# Shaping a minibinder against a DUF7668 domain

A proline closes the target chain, its rigid ring lying two residues beyond a tyrosine. It belongs to a site built from strands, loops and a stretch of helix, where nonpolar and charged side chains mingle. The target is a DUF7668 domain-containing protein from Pseudomonadota, possibly just one domain of it, and the binder is a helical miniprotein of 94 residues.

Target sequence: MLKYCFHITPVSKDSEKQSLIPTAWRGVLTAIVDSIARGECEKLAEIPGVRPIADSKCREIYKNVEDYGVRLVELPEATWNTSACQWMEGYWEVLVDLFSEEEGASDLALNVRVYEAGLDYSFEVRAIYVP

Starting binder: SEKEIKRRARELAEKFIKEFLEELEKRPELSEEEKQELFEKRLEEFLKEHKEEMREAYKIHGKLFLFVMFGPYVDEEKQEVLYRAFRIIKRILQ

The two are predicted to dock like this:
Amino acid sequence: MLKYCFHITPVSKDSEKQSLIPTAWRGVLTAIVDSIARGECEKLAEIPGVRPIADSKCREIYKNVEDYGVRLVELPEATWNTSACQWMEGYWEVLVDLFSEEEGASDLALNVRVYEAGLDYSFEVRAIYVP
Amino acid sequence: SEKEIKRRARELAEKFIKEFLEELEKRPELSEEEKQELFEKRLEEFLKEHKEEMREAYKIHGKLFLFVMFGPYVDEEKQEVLYRAFRIIKRILQ
Repeated sequence: MLKYCFHITPVSKDSEKQSLIPTAWRGVLTAIVDSIARGECEKLAEIPGVRPIADSKCREIYKNVEDYGVRLVELPEATWNTSACQWMEGYWEVLVDLFSEEEGASDLALNVRVYEAGLDYSFEVRAIYVP
Repeated sequence: SEKEIKRRARELAEKFIKEFLEELEKRPELSEEEKQELFEKRLEEFLKEHKEEMREAYKIHGKLFLFVMFGPYVDEEKQEVLYRAFRIIKRILQ
């Protein structure tokens, strides 16, 4: 019983400050990173709620990770302590801190925009870069 | 107050963007890479000129600062321009 009441981060439309990543989005964001780490960026739209991505955008993402010089790993729980989002007018800007085999926590971040889609959310993968 | 700090910083950012876009209109010969380099140079000058005000806003917005301050004023299709500017923000304002 008690363990079910912890650490839920709600969705917030506070444009005045950043927030931690809402718990409701973490599954999709994890799946996005998993696909990119496995070289399956072109299949991101197969994840429910994730918008299609152009092949050229996938190539840019791969290039940025390769230029940084690491191998991405599955998102660990620790990312949720530092990853952030902020409500903009009409969407959230999201930055997810990425982890690597070589460094553990890396300087790379995944940028995603999240939109309301009826009672659910829609996720647009924007880039991976060093913020 | 945090609200006033953010409002003032956004006003300065809007003015910066408008002035930069006017400069680009006078320089149609620039390539896309030259425009990016110019943006980064002007951004560095702007941040140094208004360092205290921008640093206060940076403390409030954290890693989302660049998107919050400049995102609304940059065309949707040109938002990737901001990704290259992040290290300038960190170097000047941290």

The structures and binding changes described here are a model's predictions for each variant, not measurements. Each variant is made from, and compared with, the best design so far, called the incumbent. All mutations are in the binder.

## 1. H61K

H61K, in helix 2, is predicted to impair binding. A compact, mostly neutral ring gives way to a flexible, positively charged chain. The model places neither version reliably on the target, so no contact explains the loss, and the starting design remains the incumbent.

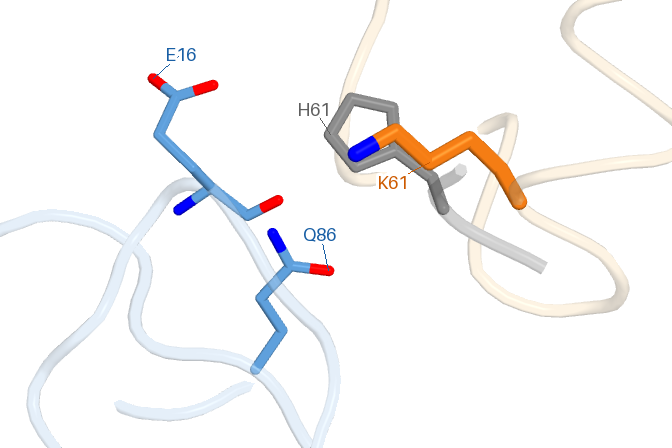
H61K with target E16 and Q86, showing the old side chain in gray, the new one in orange and target residues in blue. In every panel, a dashed line is a polar contact in that particular model; the text follows the consensus of the predictions, so the two can differ.

## 2. K63N

K63N is predicted to be tolerated, without benefit. It shortens a side chain in the loop before helix 3 and removes its charge. The binding arrangement is uncertain with either residue, and K63 stays.

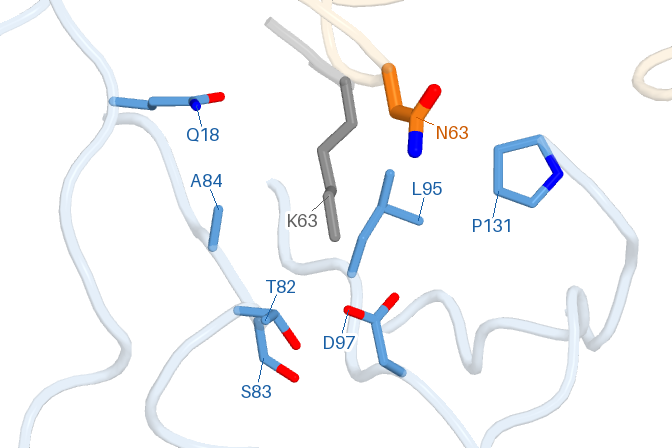
K63N with target Q18, T82, L95, D97 and P131.

## 3. K6I/L64S

The predicted effect of K6I/L64S is negative. Helix 1 trades a charge for a branched hydrocarbon, while helix 3 trades a hydrocarbon for a small hydroxyl-bearing group. Without a dependable structure of either complex, the two effects cannot be separated. Both mutations are dropped.

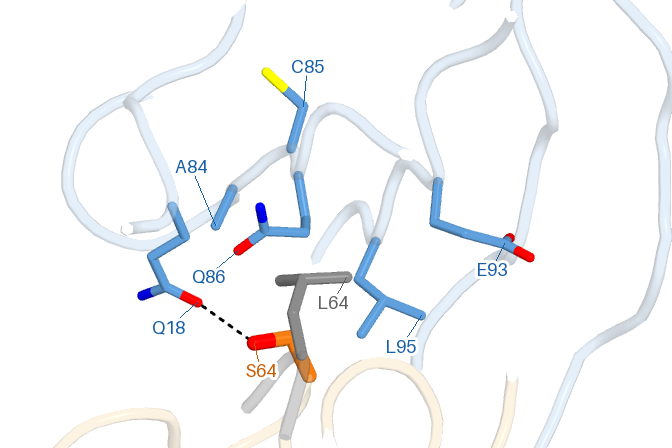
L64S with target Q18, A84, C85, Q86, E93 and L95.

## 4. K90Y

K90Y, in helix 4, leaves predicted binding about the same. Tyrosine offers a broad aromatic face in place of lysine's charged tip, but the binder still has no well-defined position on the target. The mutation is not kept.

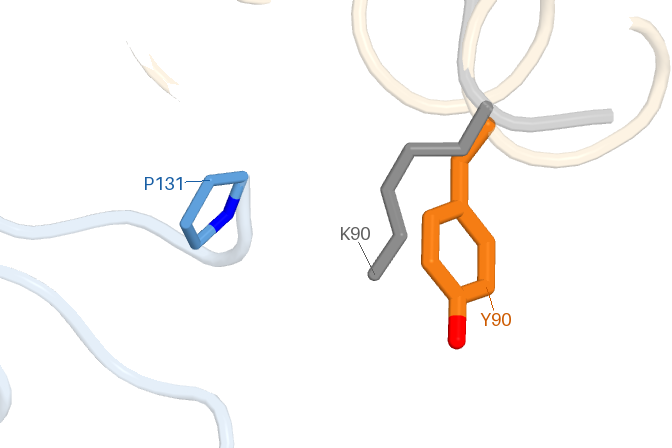
K90Y with target P131.

## 5. K63P/L64I

The K63P/L64I variant is less likely to bind, by the model. Proline restricts the loop backbone, and isoleucine generally suits a helix less well than leucine. Either could matter, but the docking is too uncertain to say, and the starting design stands.

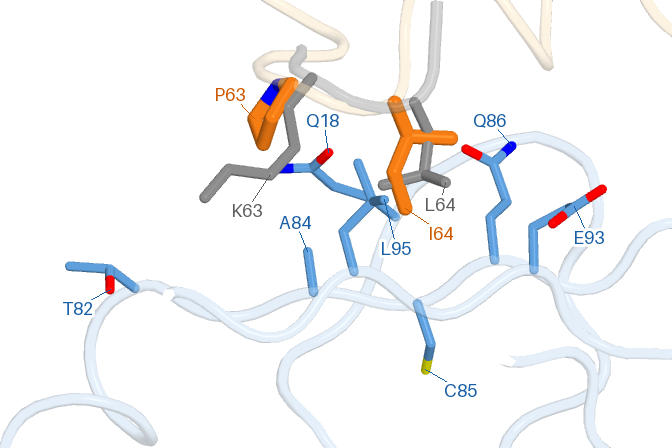
K63P and L64I with target Q18, T82, A84, Q86, E93 and L95.

## 6. E2D

E2D is predicted to be neutral. It shortens an acidic side chain at the beginning of helix 1 while preserving its charge. The new aspartate makes no consistent contact with the target and is not carried forward.

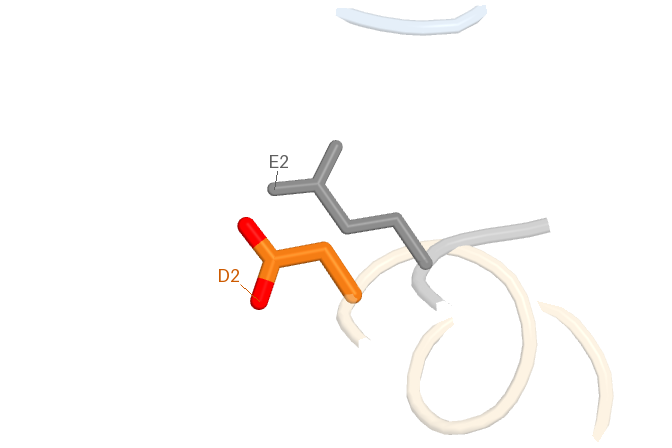
E2D, with no target residue near enough to be drawn.

## 7. L64F

L64F is predicted to improve binding greatly. With leucine at this helix 3 position, the binder has no reliable placement. With phenylalanine it does, and the ring lies against target strand residues A84, C85, Q86, E93 and L95, along with Q18 from a target loop.

A plausible reading is that a broad, flat ring covers this patch better than a smaller, branched side chain. The patch need not be purely hydrophobic, since glutamine and glutamate offer methylene groups for packing behind their polar tips. This reading also fits the earlier serine and isoleucine variants, although each carries a second mutation. The L64F design becomes the incumbent.

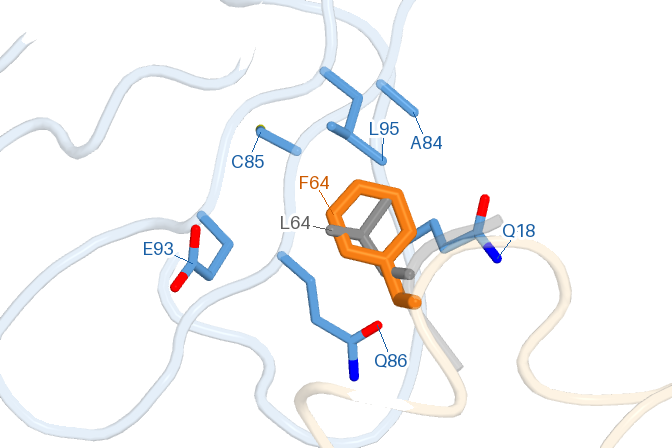
L64F with target Q18, A84, C85, Q86, E93 and L95.

## 8. K63R/F64W

K63R/F64W is predicted to be damaging. Like the lysine it replaces, R63 rests against target L95 and P131 and forms a salt bridge with target D97. W64 retains the phenylalanine's neighbours and also reaches target V94.

Elsewhere, the backbone hydrogen bond from binder H61 to target Q18 disappears, while binder E77 and Q79 gain hydrogen bonds to target K57 and E60, respectively. Such distant changes suggest that the bulkier pair shifts how the binder sits, though neither mutation can be blamed alone. Added contacts need not mean a better fit, and K63 and F64 stay.

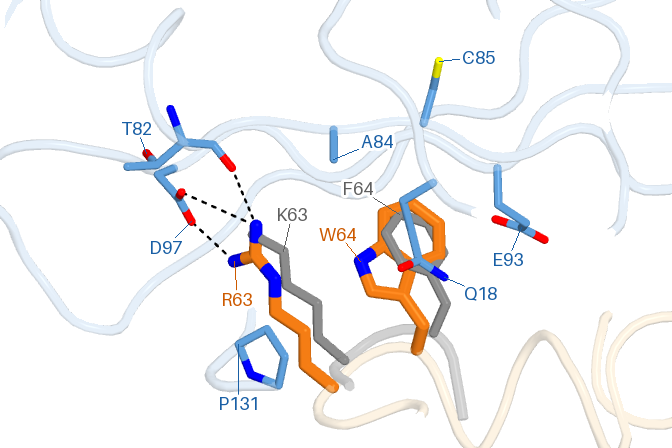
K63R and F64W with target Q18, A84, C85, E93, D97 and P131.

## 9. D75Y

D75Y, in helix 3, is predicted to be tolerated. The aspartate has a hydrogen bond to target Y91, a salt bridge with target R113 and a backbone hydrogen bond to target R126. Tyrosine holds no lasting contact at all.

Those polar interactions therefore seem to contribute little overall, perhaps because their groups can interact just as well with water. With nothing gained, the incumbent is unchanged.

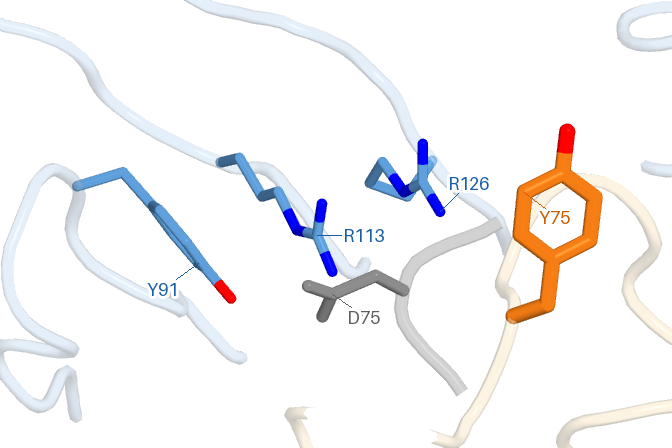
D75Y with target Y91, R113 and R126.

## 10. F67W

For F67W, the predicted effect is negative. Binder F67 lies about one helical turn from F64 and presses against target E93 and L95. Tryptophan keeps the E93 contact and adds a hydrogen bond to target Y129, but loses touch with L95.

The larger ring may be unable to settle against that leucine, and the new polar bond apparently does not compensate. F67 is retained.

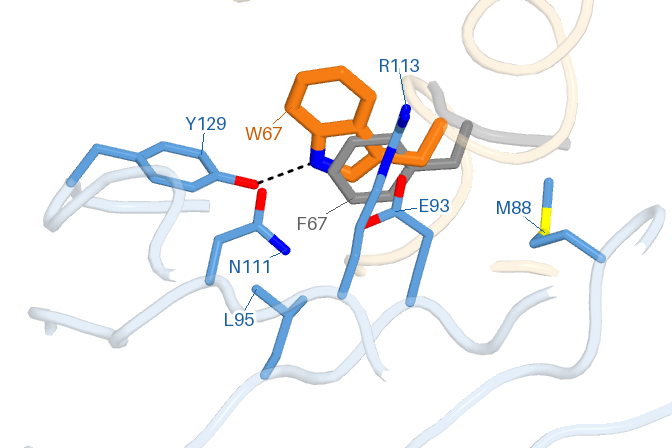
F67W with target M88, E93, L95, N111, R113 and Y129.

## 11. F86Y

F86Y makes no appreciable difference to predicted binding. From helix 4, either ring lies against target Y129 and the terminal proline, P131. The added hydroxyl finds no hydrogen-bonding partner on the target, which fits the neutral result. The mutation is set aside.

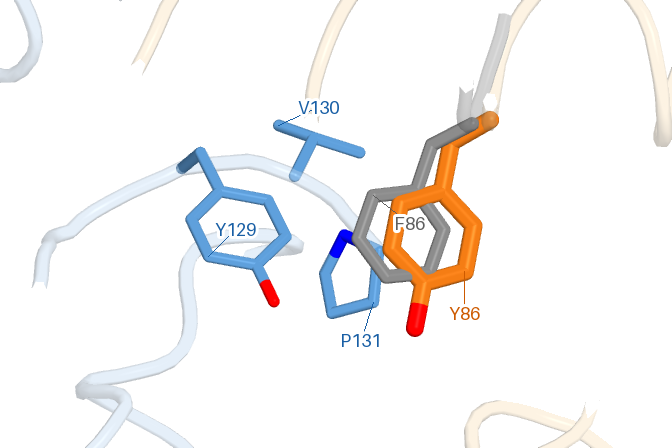
F86Y with target Y129, V130 and P131.

## 12. D75E/Q79I

D75E/Q79I is predicted to be advantageous. At position 75, the aspartate's hydrogen bonds and salt bridge give way to glutamate packing against target Y91, with a backbone hydrogen bond to target R113. In helix 4, Q79 hydrogen-bonds to target E60 and N64 and touches E60 and A127, whereas I79 keeps just the A127 contact. Binder Y83 also comes to rest against target N64.

Both positions exchange polar bonding for an interface that leans more on packing, which might lower the cost of shedding water. Because the mutations arrive together, the credit belongs to the pair. Both join L64F in the new incumbent.

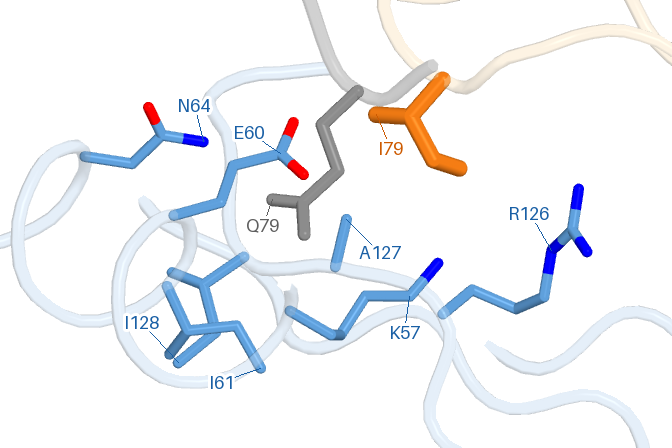
Q79I with target K57, E60, I61, N64, R126 and A127.

## 13. E77D

E77D, in the loop between helices 3 and 4, is predicted to impair binding. The glutamate only grazes target R126. The shorter aspartate forms a salt bridge with that arginine but also sits close to the negatively charged target E124, and binder E75 loses its backbone hydrogen bond to target R113.

Repulsion from E124 may outweigh the new attraction, a reminder to judge a salt bridge together with the charges around it. The incumbent keeps E77.

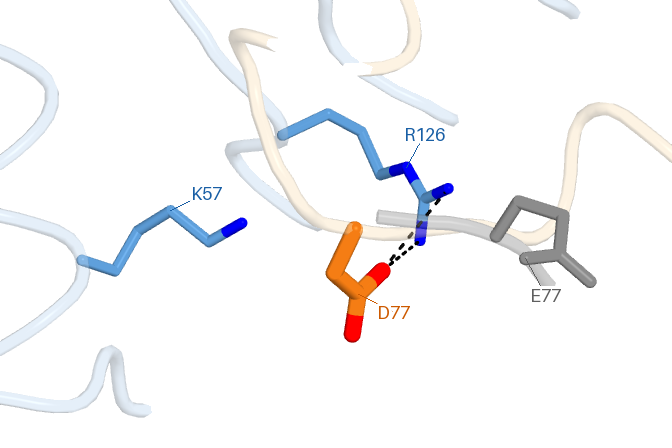
E77D with target K57 and R126, the old binder superimposed on the new pose.

## 14. E75L

The predicted effect of E75L is neutral. Leucine preserves the contact with target Y91 and lies against target R113, where glutamate makes a backbone hydrogen bond. Binder F67 picks up contact with target L95, and binder I79 with target E60.

The extra packing brings no clear benefit, and position 75 appears to accept quite different chemistries. E75 stays.

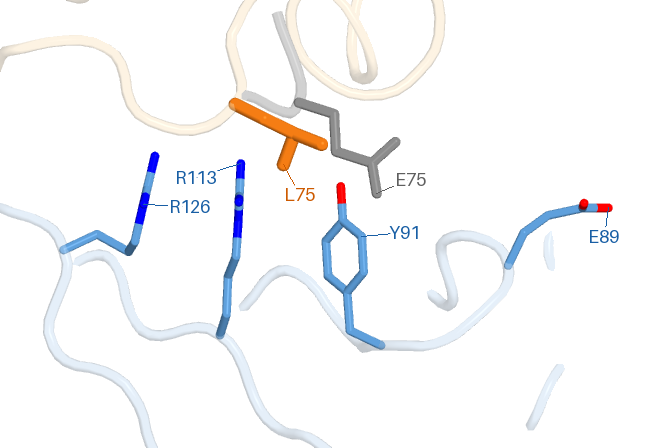
E75L with target E89, Y91, R113 and R126.

## 15. F86T

With F86T, the design is more likely to bind, by the model. Threonine touches target Y129 and P131, just as phenylalanine does. Binder F67 gains packing against target L95, while binder E75 loses its backbone hydrogen bond to target R113.

Those same side effects accompany the neutral E75L, so the contacts alone do not explain the gain. Since phenylalanine and tyrosine fare alike here, one possibility is that a smaller residue lets helix 4 sit more comfortably against the end of the target chain. F86T is carried into the incumbent.

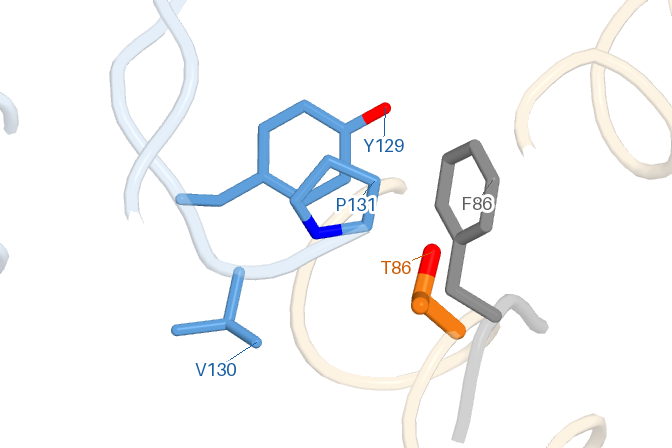
F86T with target Y129, V130 and P131.

## 16. F67N/V68D

F67N/V68D is predicted to be severely damaging. The packing of F67 against target E93 and L95 is replaced by glancing contacts from asparagine to target E93, N111 and Y129. V68 only brushes target Q86 and M88, while D68 hydrogen-bonds to Q86.

Elsewhere, binder K63 gains a hydrogen bond to the backbone of target T82, and binder E75 a salt bridge with target R113, but binder K90 no longer rests against target P131. The new polar bonds probably cannot replace the lost packing, and an aspartate at the interface may carry its own desolvation cost. The share of each mutation is unknown, and neither is kept.

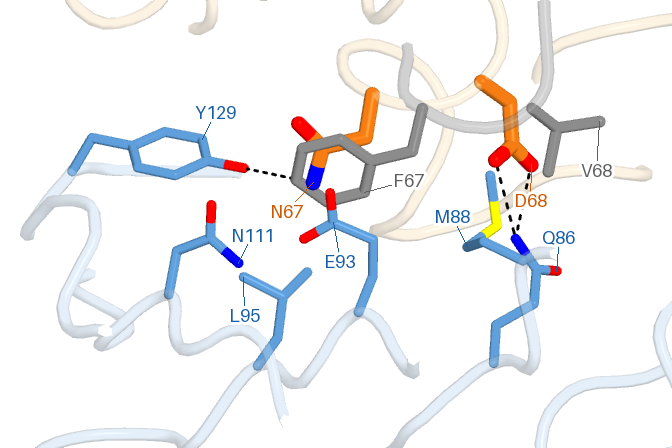
F67N and V68D with target Q86, M88, E93, L95, N111 and Y129.

## 17. V74L

V74L, in helix 3, is predicted to be tolerated but brings no improvement. Valine and leucine both merely skim target R113 and R126, so the extra carbon seems to find little to hold. The incumbent remains as it is.

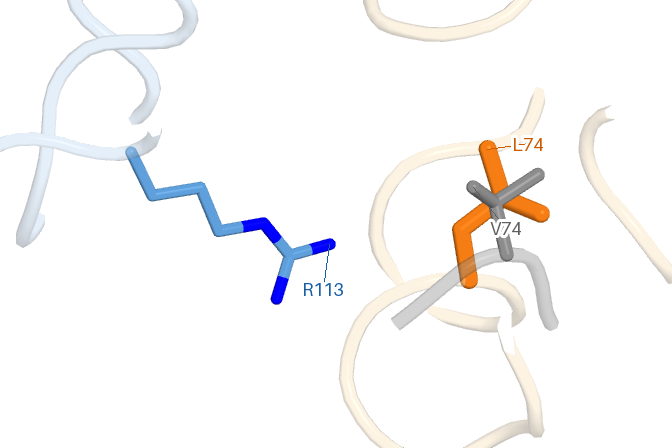
V74L with target R113.

## 18. V74L/I79Q

V74L/I79Q leaves predicted binding essentially unchanged. L74 makes a backbone hydrogen bond to target R113, which valine only skims. In the incumbent, I79 lies against target E60, R126 and A127, while the restored glutamine touches R126 alone.

Since V74L is neutral by itself, isoleucine at 79 looks dispensable in this background. That cautions against assigning the earlier D75E/Q79I gain to Q79I alone. Neither mutation is adopted.

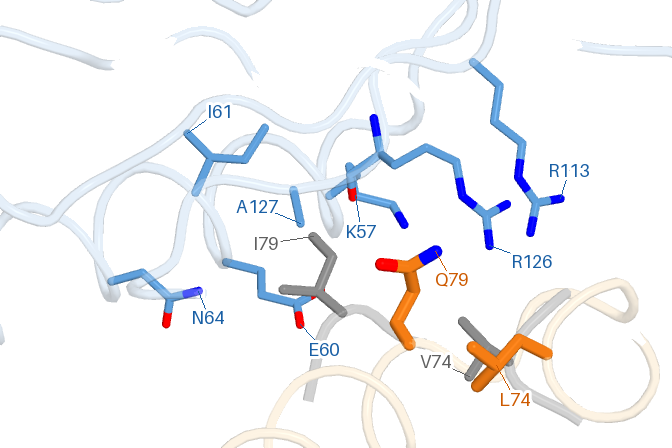
V74L and I79Q with target E60, N64, R113, R126 and A127.

## The resulting design

The best design overall is L64F/D75E/Q79I/F86T. It is predicted to bind far better than the starting design, and its interface is modelled with confidence.

Final binder: SEKEIKRRARELAEKFIKEFLEELEKRPELSEEEKQELFEKRLEEFLKEHKEEMREAYKIHGKFFLFVMFGPYVEEEKIEVLYRATRIIKRILQ

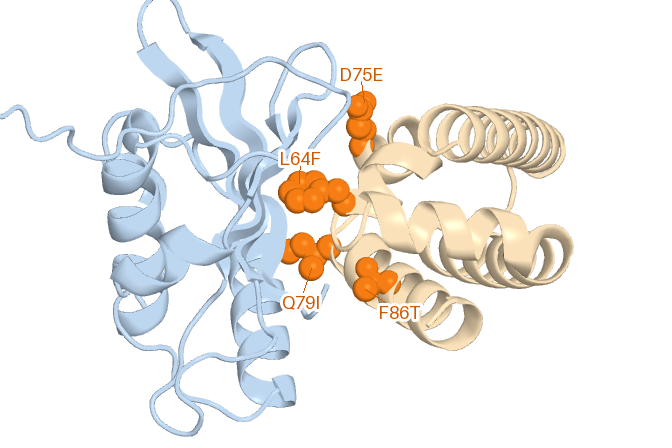
The whole final complex, with the target in pale blue, the binder in pale orange and side chains that differ from the start as orange spheres.

## What this target wants from a binder

The predictions favor phenylalanines at binder positions 64 and 67, laid against the target's strands around E93 and L95. F64 has the clearest support, since that single mutation brings a large predicted gain. Beside it, binder K63 pairs with target D97 and lies along L95 and P131. Binder K6 forms a salt bridge with target E16, and the backbone of binder H61 bonds to target Q18.

Helix 4 covers the end of the target chain. Binder L82, Y83 and T86 meet target Y129, while binder T86 and K90 meet target P131. At 86, the predictions prefer compact threonine to either aromatic residue tried. E75 and I79 are favored as a pair, yet each can be replaced with little predicted change, and position 74 accepts valine or leucine.

The predictions disfavor tryptophan at 67, the bulkier K63R/F64W pair, an aspartate at 77 near target E124, and especially the polar F67N/V68D pair. Each of these adds a hydrogen bond or salt bridge and still fares worse. On this surface, the model favors well-fitted packing over extra polar contacts.